# Minibinder swaps against a DUF922 domain-containing protein from Rhodobacterales

Target sequence: MPVSLTVKTVVYDTYSVSGKTLPDIAKSIKKSGPKDPNDNKKVAFLTTTELECLTAKGKYVADGKPKIDKKTGWFEVTAKVSALKLNLHTTVKCPKRSVSGLSPRALIEWYRFYACCLAHEAQHLDKAKKECDKIAKELDKLKGKGLADTEADALKMAREDLMREINNHIFVDRDRLNEVHRKFDRSSHHGEKKGALLDTSVG

Starting binder sequence: MSRRLRRLVRLLFRHLKFEFRERVGGRVSEEVREFMLEDFREILDSAKDAEDLLEKYREAKEVVREVGKAALAAEERRRRR

Here is the predicted structure of the unmutated complex.
């Protein structure tokens, strides 16, 4: 595949939560938790994905022989992707307890909740990867066109046209990726349907 | 806490640490790993007697396994293309 996707190692980042009881920790999350840019709600865990396209480092080659306009003598060249890298960067922002004091049962509930949240964030990565795989296939089909009075100039124009088409596609694709995350969180209630909801009555 | 009970806590915590390393390892940040281990030690240190300690150890082990499953699933999805 001329367009290749690399899923980078997930970066885990932290923010502090305080509290000696689960209700206090829940309040701390609401105060200090990361804000999900898709709905402006503070959440306990936040996955942020960023699609990086290395357009300037790509390789773009002629797709077949140039066509020559018999009336003008101008060359028409089509360019295609020979090599292009996509990198999917993922950061998961996670709570870190800053204050000890939870009862043993509360600690177990906290880490049950933590595990469910991590599973939910793993689904975000899976959905982002699937969408980026589709994007890679779409980019592989893009063509650039150039028309000039020399073959070399036509190829240069075709490469530049293809790079613009790639960048325009990526600009739209970032919105697609954000929408994938938004729909998933909307349908799953941020994972609450699968147990990513802290039971503050424990302990 | 008796000296015998504290010795058992240390032994069980060592076993829990090994399982944590195997199931979670580097799949979360070093800072989060250290905080999680401190919490698991706190659970075991809260035991009143050996029976209570074994119950708490069993519960903590299950949490380690659940966190490990979630962390492994995320890592496997990251590597699949």
């Amino acid at each position: 595949m001329p367009v290749s996707l690399t899923v980078k190692t997930v970066v885990y980042d932290t923010y502090s939560v305080s509290g000696k009881t689960l209700p206090d920790i829940a309040k701390s999350i609401k105060k200090s938790g990361p804000k999900d840019p898709n709905d402006n709600k503070k959440v306990a865990f936040l996955t942020t994905t960023e699609l990086e396209c290395l357009t300037a480092k790509g390789k773009y080659v002629a797709d077949g022989k140039p066509k020559i306009d018999k009336k003008t003598g101008w060359f028409e060249v089509t360019a295609k992707v020979s090599a292009l890298k996509l990198n999917l960067h993922t950061t998961v922002k996670c709570p870190k307890r800053s204050v000890s004091g939870l009862s043993p049962r509360a600690l177990i509930e906290w880490y049950r909740f933590y595990a469910c949240c991590l599973a939910h964030e793993a689904q975000h990565l899976d959905k982002a990867k699937k969408e980026c795989d589709k994007i890679a296939k779409e980019l592989d089909k893009l063509k650039g066109k150039g028309l000039a009075d020399t073959e070399a100039d036509a190829l240069k124009m075709a490469r530049e046209d293809l790079m613009r088409e790639i960048n325009n596609h990526i600009f739209v694709d970032r919105d697609r990726l954000n929408e994938v995350h938004r729909k998933f969180d909307r349908s799953s209630h941020h994972g609450e349907k699968k147990g990513a909801l802290l039971d503050t009555s424990v302990g | 806490m008796s000296r015998r009970l504290r010795r058992l806590v240390r032994l069980l915590f060592r076993h829990l640490k090994f399982e944590f390393r195997e199931r979670v390892g580097g799949r979360v940040s070093e800072e989060v790993r250290e905080f999680m281990l401190e919490d698991f030690r706190e659970i075991l240190d809260s035991a009143k007697d050996a029976e209570d300690l074994l119950e708490k150890y069993r519960e903590a082990k299950e949490v380690v396994r659940e966190v490990g499953k979630a962390a492994l699933a995320a890592e496997e999805r990251r590597r699949r293309r």

All structures and binding effects here are predicted by computer, and none is measured in a laboratory.

## I43->S/R80->F

Binder I43, in helix 2, rests against target P104, L107 and I108, while loop residue R80 makes a backbone hydrogen bond to target K129. Could you tell me whether I43->S/R80->F loses or gains affinity relative to the running best, at this point the starting binder?

It loses predicted affinity, and no reliable bound structure emerges. Small, polar serine probably leaves a hydrophobic patch uncovered, though R80->F may contribute.

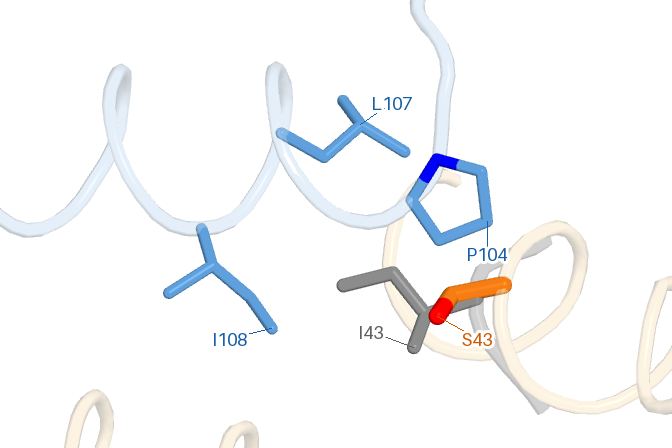
I43->S beside target P104, L107 and I108, with the old side chain gray, the new one orange and target residues blue. Throughout, dashed lines are the polar contacts of just the one model drawn; the discussion ignores those that don't recur across predictions.

## E31->Q/R78->H

Binder E31, in helix 2, forms a salt bridge with target K96, and loop residue R78 contacts target V7. True or false: E31->Q/R78->H binds about as well as the running best?

True, as modelled, and the swaps are dropped. The binder shifts, Q31 gives up the salt bridge, and H78 meets target Q123 and hydrogen-bonds to D126. These gains and losses may cancel.

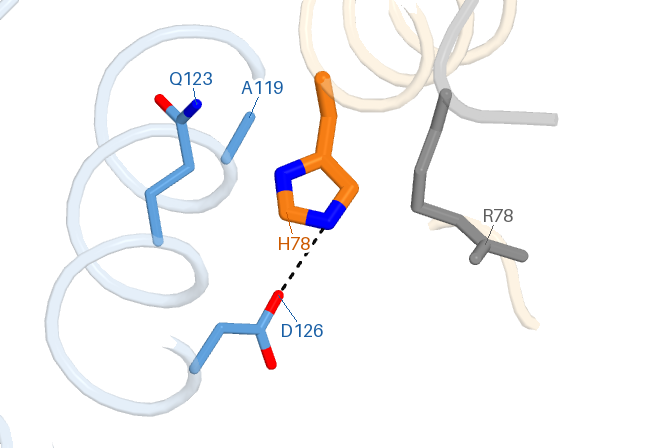
R78->H with target A119, Q123 and D126.

## E66->F/A70->L

In binder helix 3, E66 grazes target A115, and A70 sits against target L118 and A119. Is binding lost with E66->F/A70->L?

Yes, predicted binding declines, and the binder's placement becomes uncertain. Two larger side chains may hold it away from the target helix.

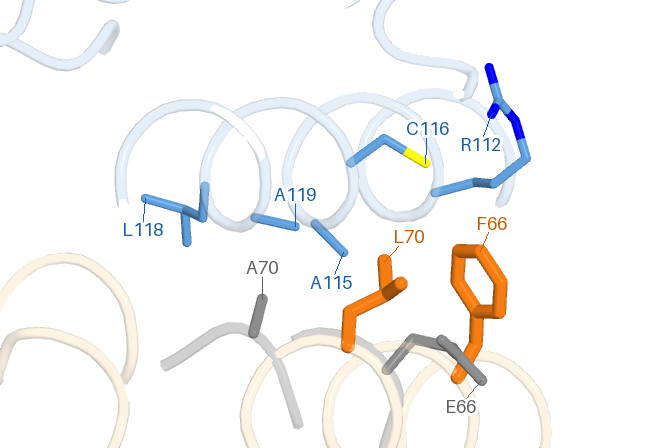
A70->L and E66->F with target A115, L118 and A119.

## E42->L/V63->T

Binder E42, in helix 2, leans on target L107, while V63, in helix 3, contacts target I108 and Y111. If we introduce E42->L/V63->T, should we expect improvement?

No, expect a decline, with no dependable model of the complex. Threonine is about valine's size but brings a hydroxyl to a nonpolar contact, a plausible cost that cannot be separated from that of E42->L.

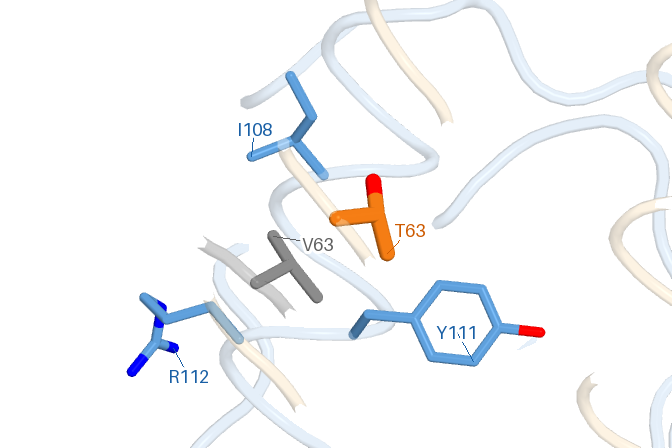
V63->T with target I108, Y111 and R112.

## S29->I/V67->W

Binder loop residue S29 brushes target Y12, and V67, in helix 3, contacts target A115. Would you tell me whether S29->I/V67->W loses or gains affinity?

Neither, by prediction, so the running best stands. I29 settles against target Y12, and W67 spans target Y111, Y114, A115 and L118. However, the binder shifts, losing the E31 salt bridge and A70's contacts, which may offset the added packing.

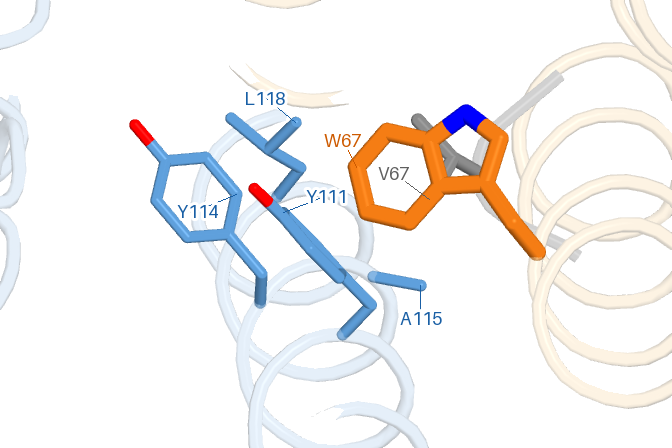
V67->W with target Y111, Y114, A115 and L118.

## R27->S/D39->R

Binder loop residue R27 lightly touches target Y12. D39, in helix 2, forms a salt bridge with target R97, hydrogen-bonds to Y111 and lies against L107 and Y111. Is it true that R27->S/D39->R binds about as well as the running best?

No, it is predicted to bind worse, and its position is unresolved. Arginine at 39 would face another positive charge in target R97, making it the likelier cause.

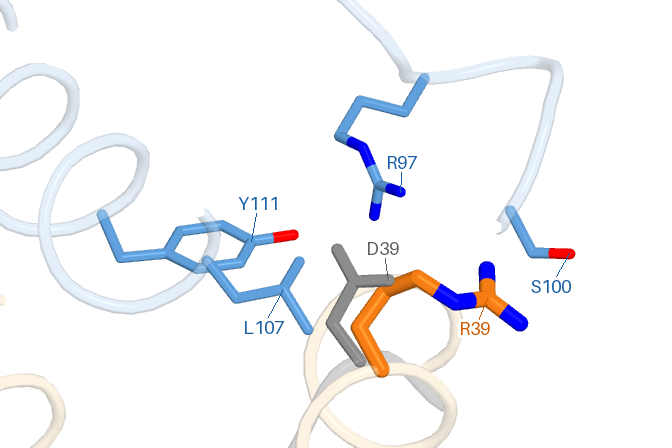
D39->R with target R97, L107 and Y111.

## V28->L/F35->G

Binder loop residue V28 only skims target Y12, while F35, in helix 2, lies against target K96. Is binding lost with V28->L/F35->G?

No, predicted binding improves greatly, and this design becomes the running best. L28 reaches both Y12 on a target strand and L118 on a target helix. G35 just grazes target Y111, and binder V32 now contacts target K96. The longer leucine may fill a hydrophobic gap, and removing the ring may ease the fit, but their shares are unknown.

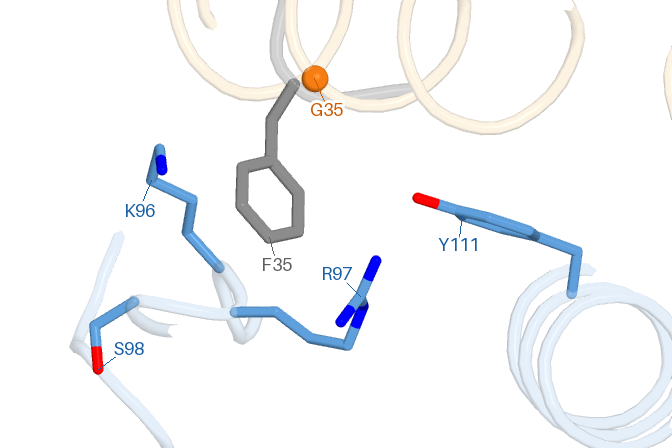
F35->G with target K96, R97 and Y111.

## E31->T/D39->Q

Binder E31 now rests on target T14 and K96, and D39 keeps its bonds to target R97 and Y111. Should we expect E31->T/D39->Q to improve the binder?

No, expect a steep decline, with no trustworthy bound structure. Both swaps remove a negative charge near positive target residues. Since E31->Q was tolerated earlier, suspicion falls more on losing the D39 salt bridge.

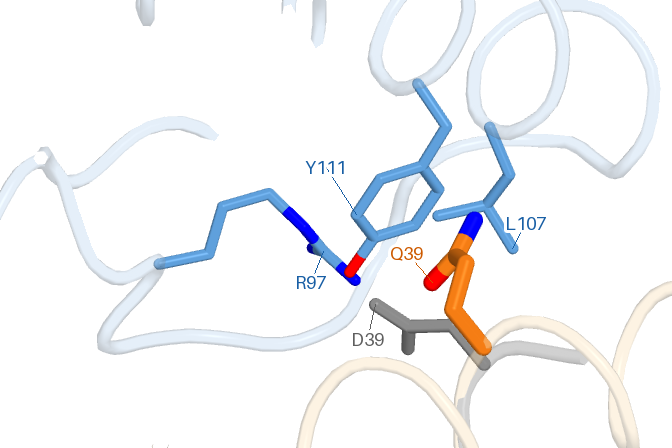
D39->Q with target R97, L107 and Y111.

## A74->L/E75->H

In binder helix 3, A74 now makes only glancing contact with target K129, and E75 has no lasting target partner. I'd be grateful to know: does A74->L/E75->H lose or gain affinity?

It gains predicted affinity and takes over as the running best. L74 fits among target Y12, V92, A122 and L125, while H75 stays clear of the target. Leucine filling a hydrophobic hollow is the likely reason, though it is not tested alone.

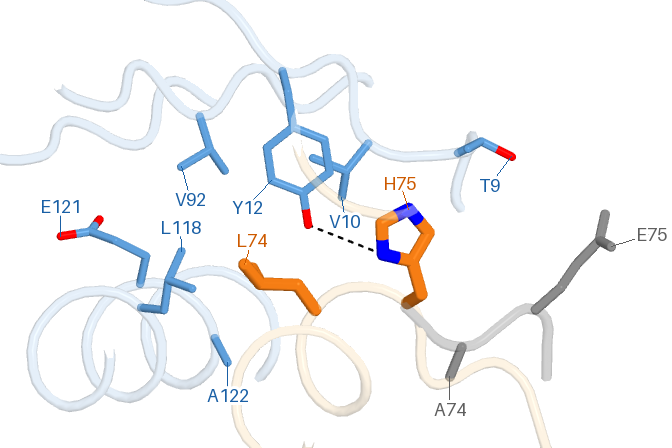
A74->L and E75->H with target Y12, V92, L118 and A122.

## E42->S/A70->I

Binder E42 still contacts target L107, and A70 target L118 and A119. True or false: E42->S/A70->I and the running best bind about equally?

False; the design is predicted to bind far worse and finds no convincing placement. A second decline with a bulkier residue at 70 suggests limited room there, although shortening E42 could also matter.

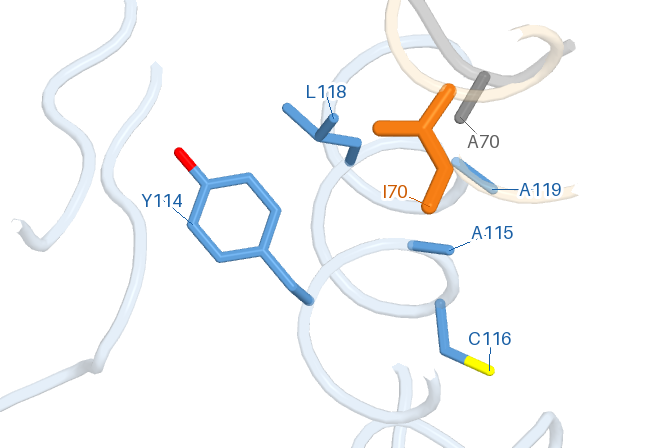
A70->I with target A115, L118 and A119.

## R27->D/L28->A

In the binder's loop, R27 brushes target Y12, and L28 bridges target Y12 and L118. Is binding lost with R27->D/L28->A?

Yes, predicted binding falls sharply. D27 rests on target Y12 and binder E31 regains its salt bridge, but A28 makes no sustained contact. Alanine seems too short to span the gap, which supports a role for leucine here, though the charge reversal at 27 may add to the loss.

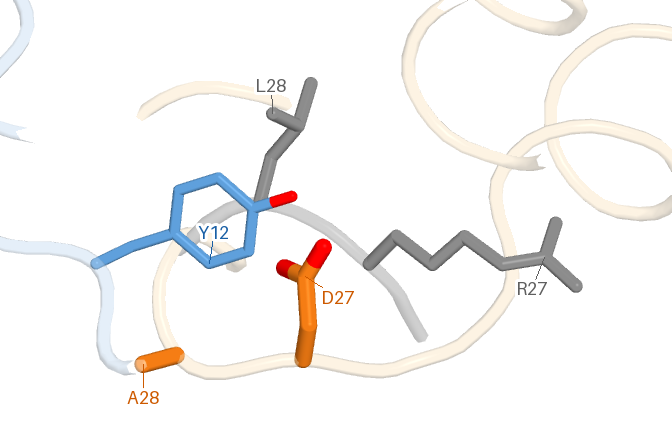
L28->A and R27->D with target Y12.

## I43->L/V67->A

Binder I43 contacts target L107 and I108, and V67 contacts target A115. If we introduce I43->L/V67->A, should binding improve?

No, expect it to weaken. L43 touches target P104 and I108 but misses L107, and A67 hardly reaches the target. Binder M36, E42 and S46 also lose contacts. Both positions stay hydrophobic, so shape and size probably account for the decline.

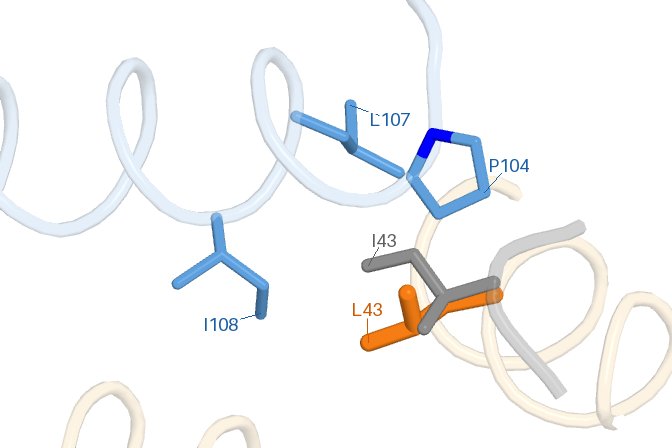
I43->L with target P104, L107 and I108.

## I43->Y/V63->W

Binder I43 sits on target L107 and I108, with V63 against target Y111. Could you say whether I43->Y/V63->W loses or gains affinity?

It loses a great deal of predicted affinity, and the bound arrangement is uncertain. Two large aromatic rings probably crowd a stretch of target helix that accommodates compact, branched side chains.

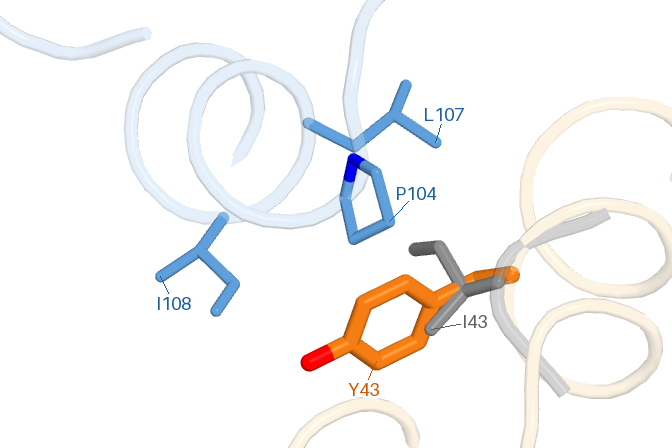
I43->Y with target P104, L107 and I108.

## S29->P/V63->I

Binder S29 skims target Y12 and T14, and V63 contacts target Y111. Is it true that S29->P/V63->I binds about as well as the running best?

No, it is predicted to bind better and becomes the running best. P29 lies against target Y12 and T14, I63 reaches target I108 as well as Y111, and binder R27 gains a backbone hydrogen bond to target Y12. Proline may steady the loop, while isoleucine's extra carbon may fill space without crowding. Either or both could be responsible.

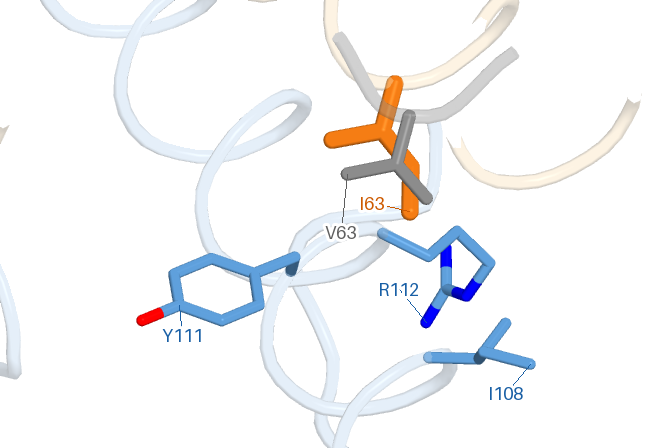
V63->I with target I108, Y111 and R112.

## V32->L/E76->L

Binder V32, in helix 2, lightly touches target T14, P95, K96 and Y114. Loop residue E76 hydrogen-bonds through the backbone to target K129. Is binding lost with V32->L/E76->L?

No, it is preserved in the prediction, and the running best is unchanged. L76 keeps the backbone bond. L32 presses on target T14 and K96, but binder R27, L28 and P29 each lose a contact, perhaps cancelling the benefit.

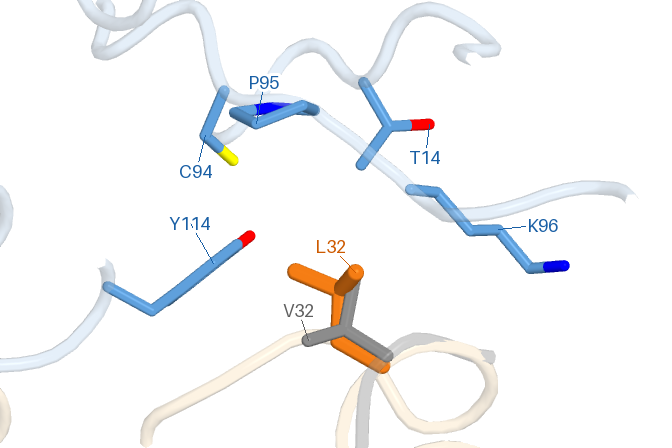
V32->L with target T14, P95, K96 and Y114.

## R27->H/D39->P

Binder R27 makes its backbone hydrogen bond to target Y12, and D39 bonds to target R97 and Y111. Should we expect improvement from R27->H/D39->P?

No, expect a large decline. P39 still touches target L107 and Y111 but forms neither polar bond, and proline may also distort helix 2. H27 lacks the backbone bond, and binder L28, P29 and E31 lose contacts, so the damage may have several sources.

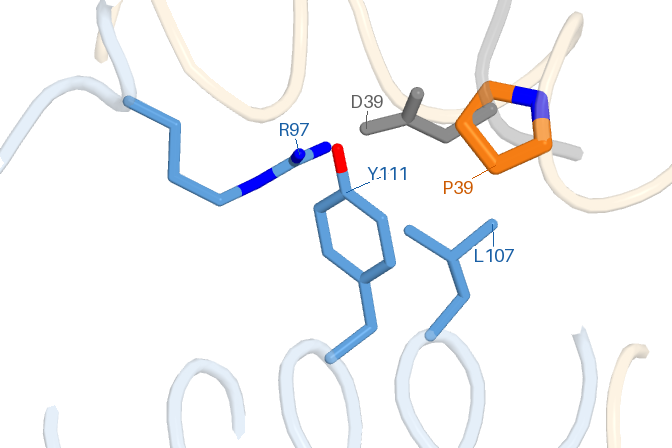
D39->P with target R97, L107 and Y111.

## E76->K/R79->Y

Near the binder's C-terminus, E76 has its backbone bond to target K129, while R79 holds no regular contact. Would you tell me whether E76->K/R79->Y loses or gains affinity?

Neither is predicted, and the swaps are not kept. K76 retains the bond despite the reversed charge, as suits a backbone interaction. Y79 lies against target K129 and D133, perhaps too exposed to add much.

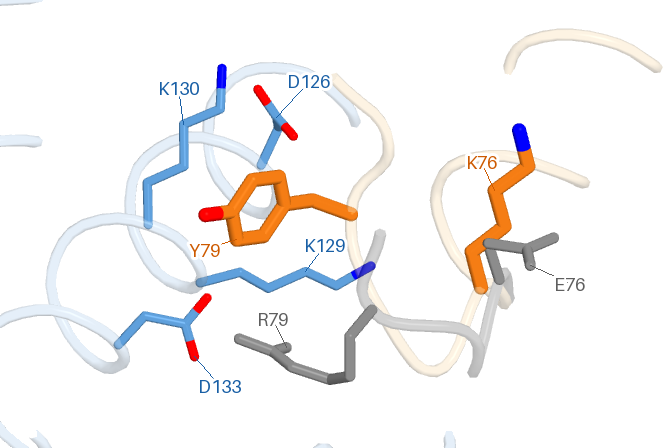
R79->Y and E76->K with target D126, K129 and D133.

## E76->Q/R79->V

Binder E76 again starts bonded to target K129, with R79 unengaged. True or false: E76->Q/R79->V and the running best bind about equally?

True, as computed, so the running best stays. Q76 loses the bond and only grazes target V7, while V79 brushes target D126 and K129. This end of the binder appears to contribute little.

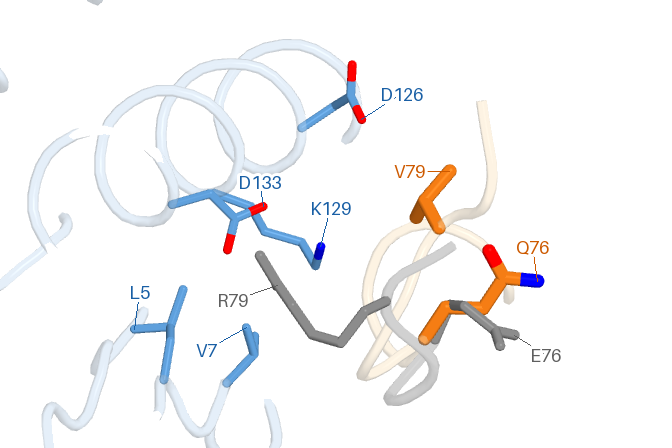
E76->Q and R79->V with target V7, D126 and K129.

## What this target wants from a binder

The overall best design carries V28->L/S29->P/F35->G/V63->I/A74->L/E75->H. It is predicted to bind far better than the starting binder, with a confidently modelled interface.

Final binder sequence: MSRRLRRLVRLLFRHLKFEFRERVGGRLPEEVREGMLEDFREILDSAKDAEDLLEKYREAKEIVREVGKAALALHERRRRR

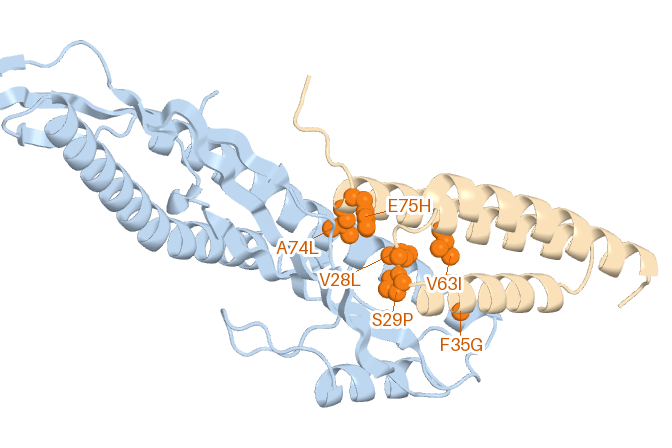
The final complex, with the target pale blue, the binder pale orange and side chains that differ from the start as orange spheres.

Because the swaps come in pairs, each position's preference is an inference. The predictions favor closely fitted hydrophobic side chains along the target surface from L107 to L125. Binder I43 and I63 cover target L107, I108 and Y111, supported by M36 and F40, while V67 and a small A70 lie against target A115, L118 and A119. Leucines at binder 28 and 74 supply reach where valine and alanine make little contact. Proline at 29 suits target Y12 and T14, and glycine at 35 accompanies the large gain made with L28.

Among polar contacts, the predictions most favor aspartate at binder 39, bonded to target R97 and Y111. Every design replacing it fares worse, whereas binder positions 76 and 79 accept varied chemistry.

The predictions disfavor shrinking binder L28, enlarging A70, and placing polar or large aromatic side chains at 43 and 63. Even leucine at 43 appears in a design predicted to be weaker, as do both replacements of E42. Added bulk, as with W67 or L32, brings no predicted gain when it comes with the loss of neighboring contacts.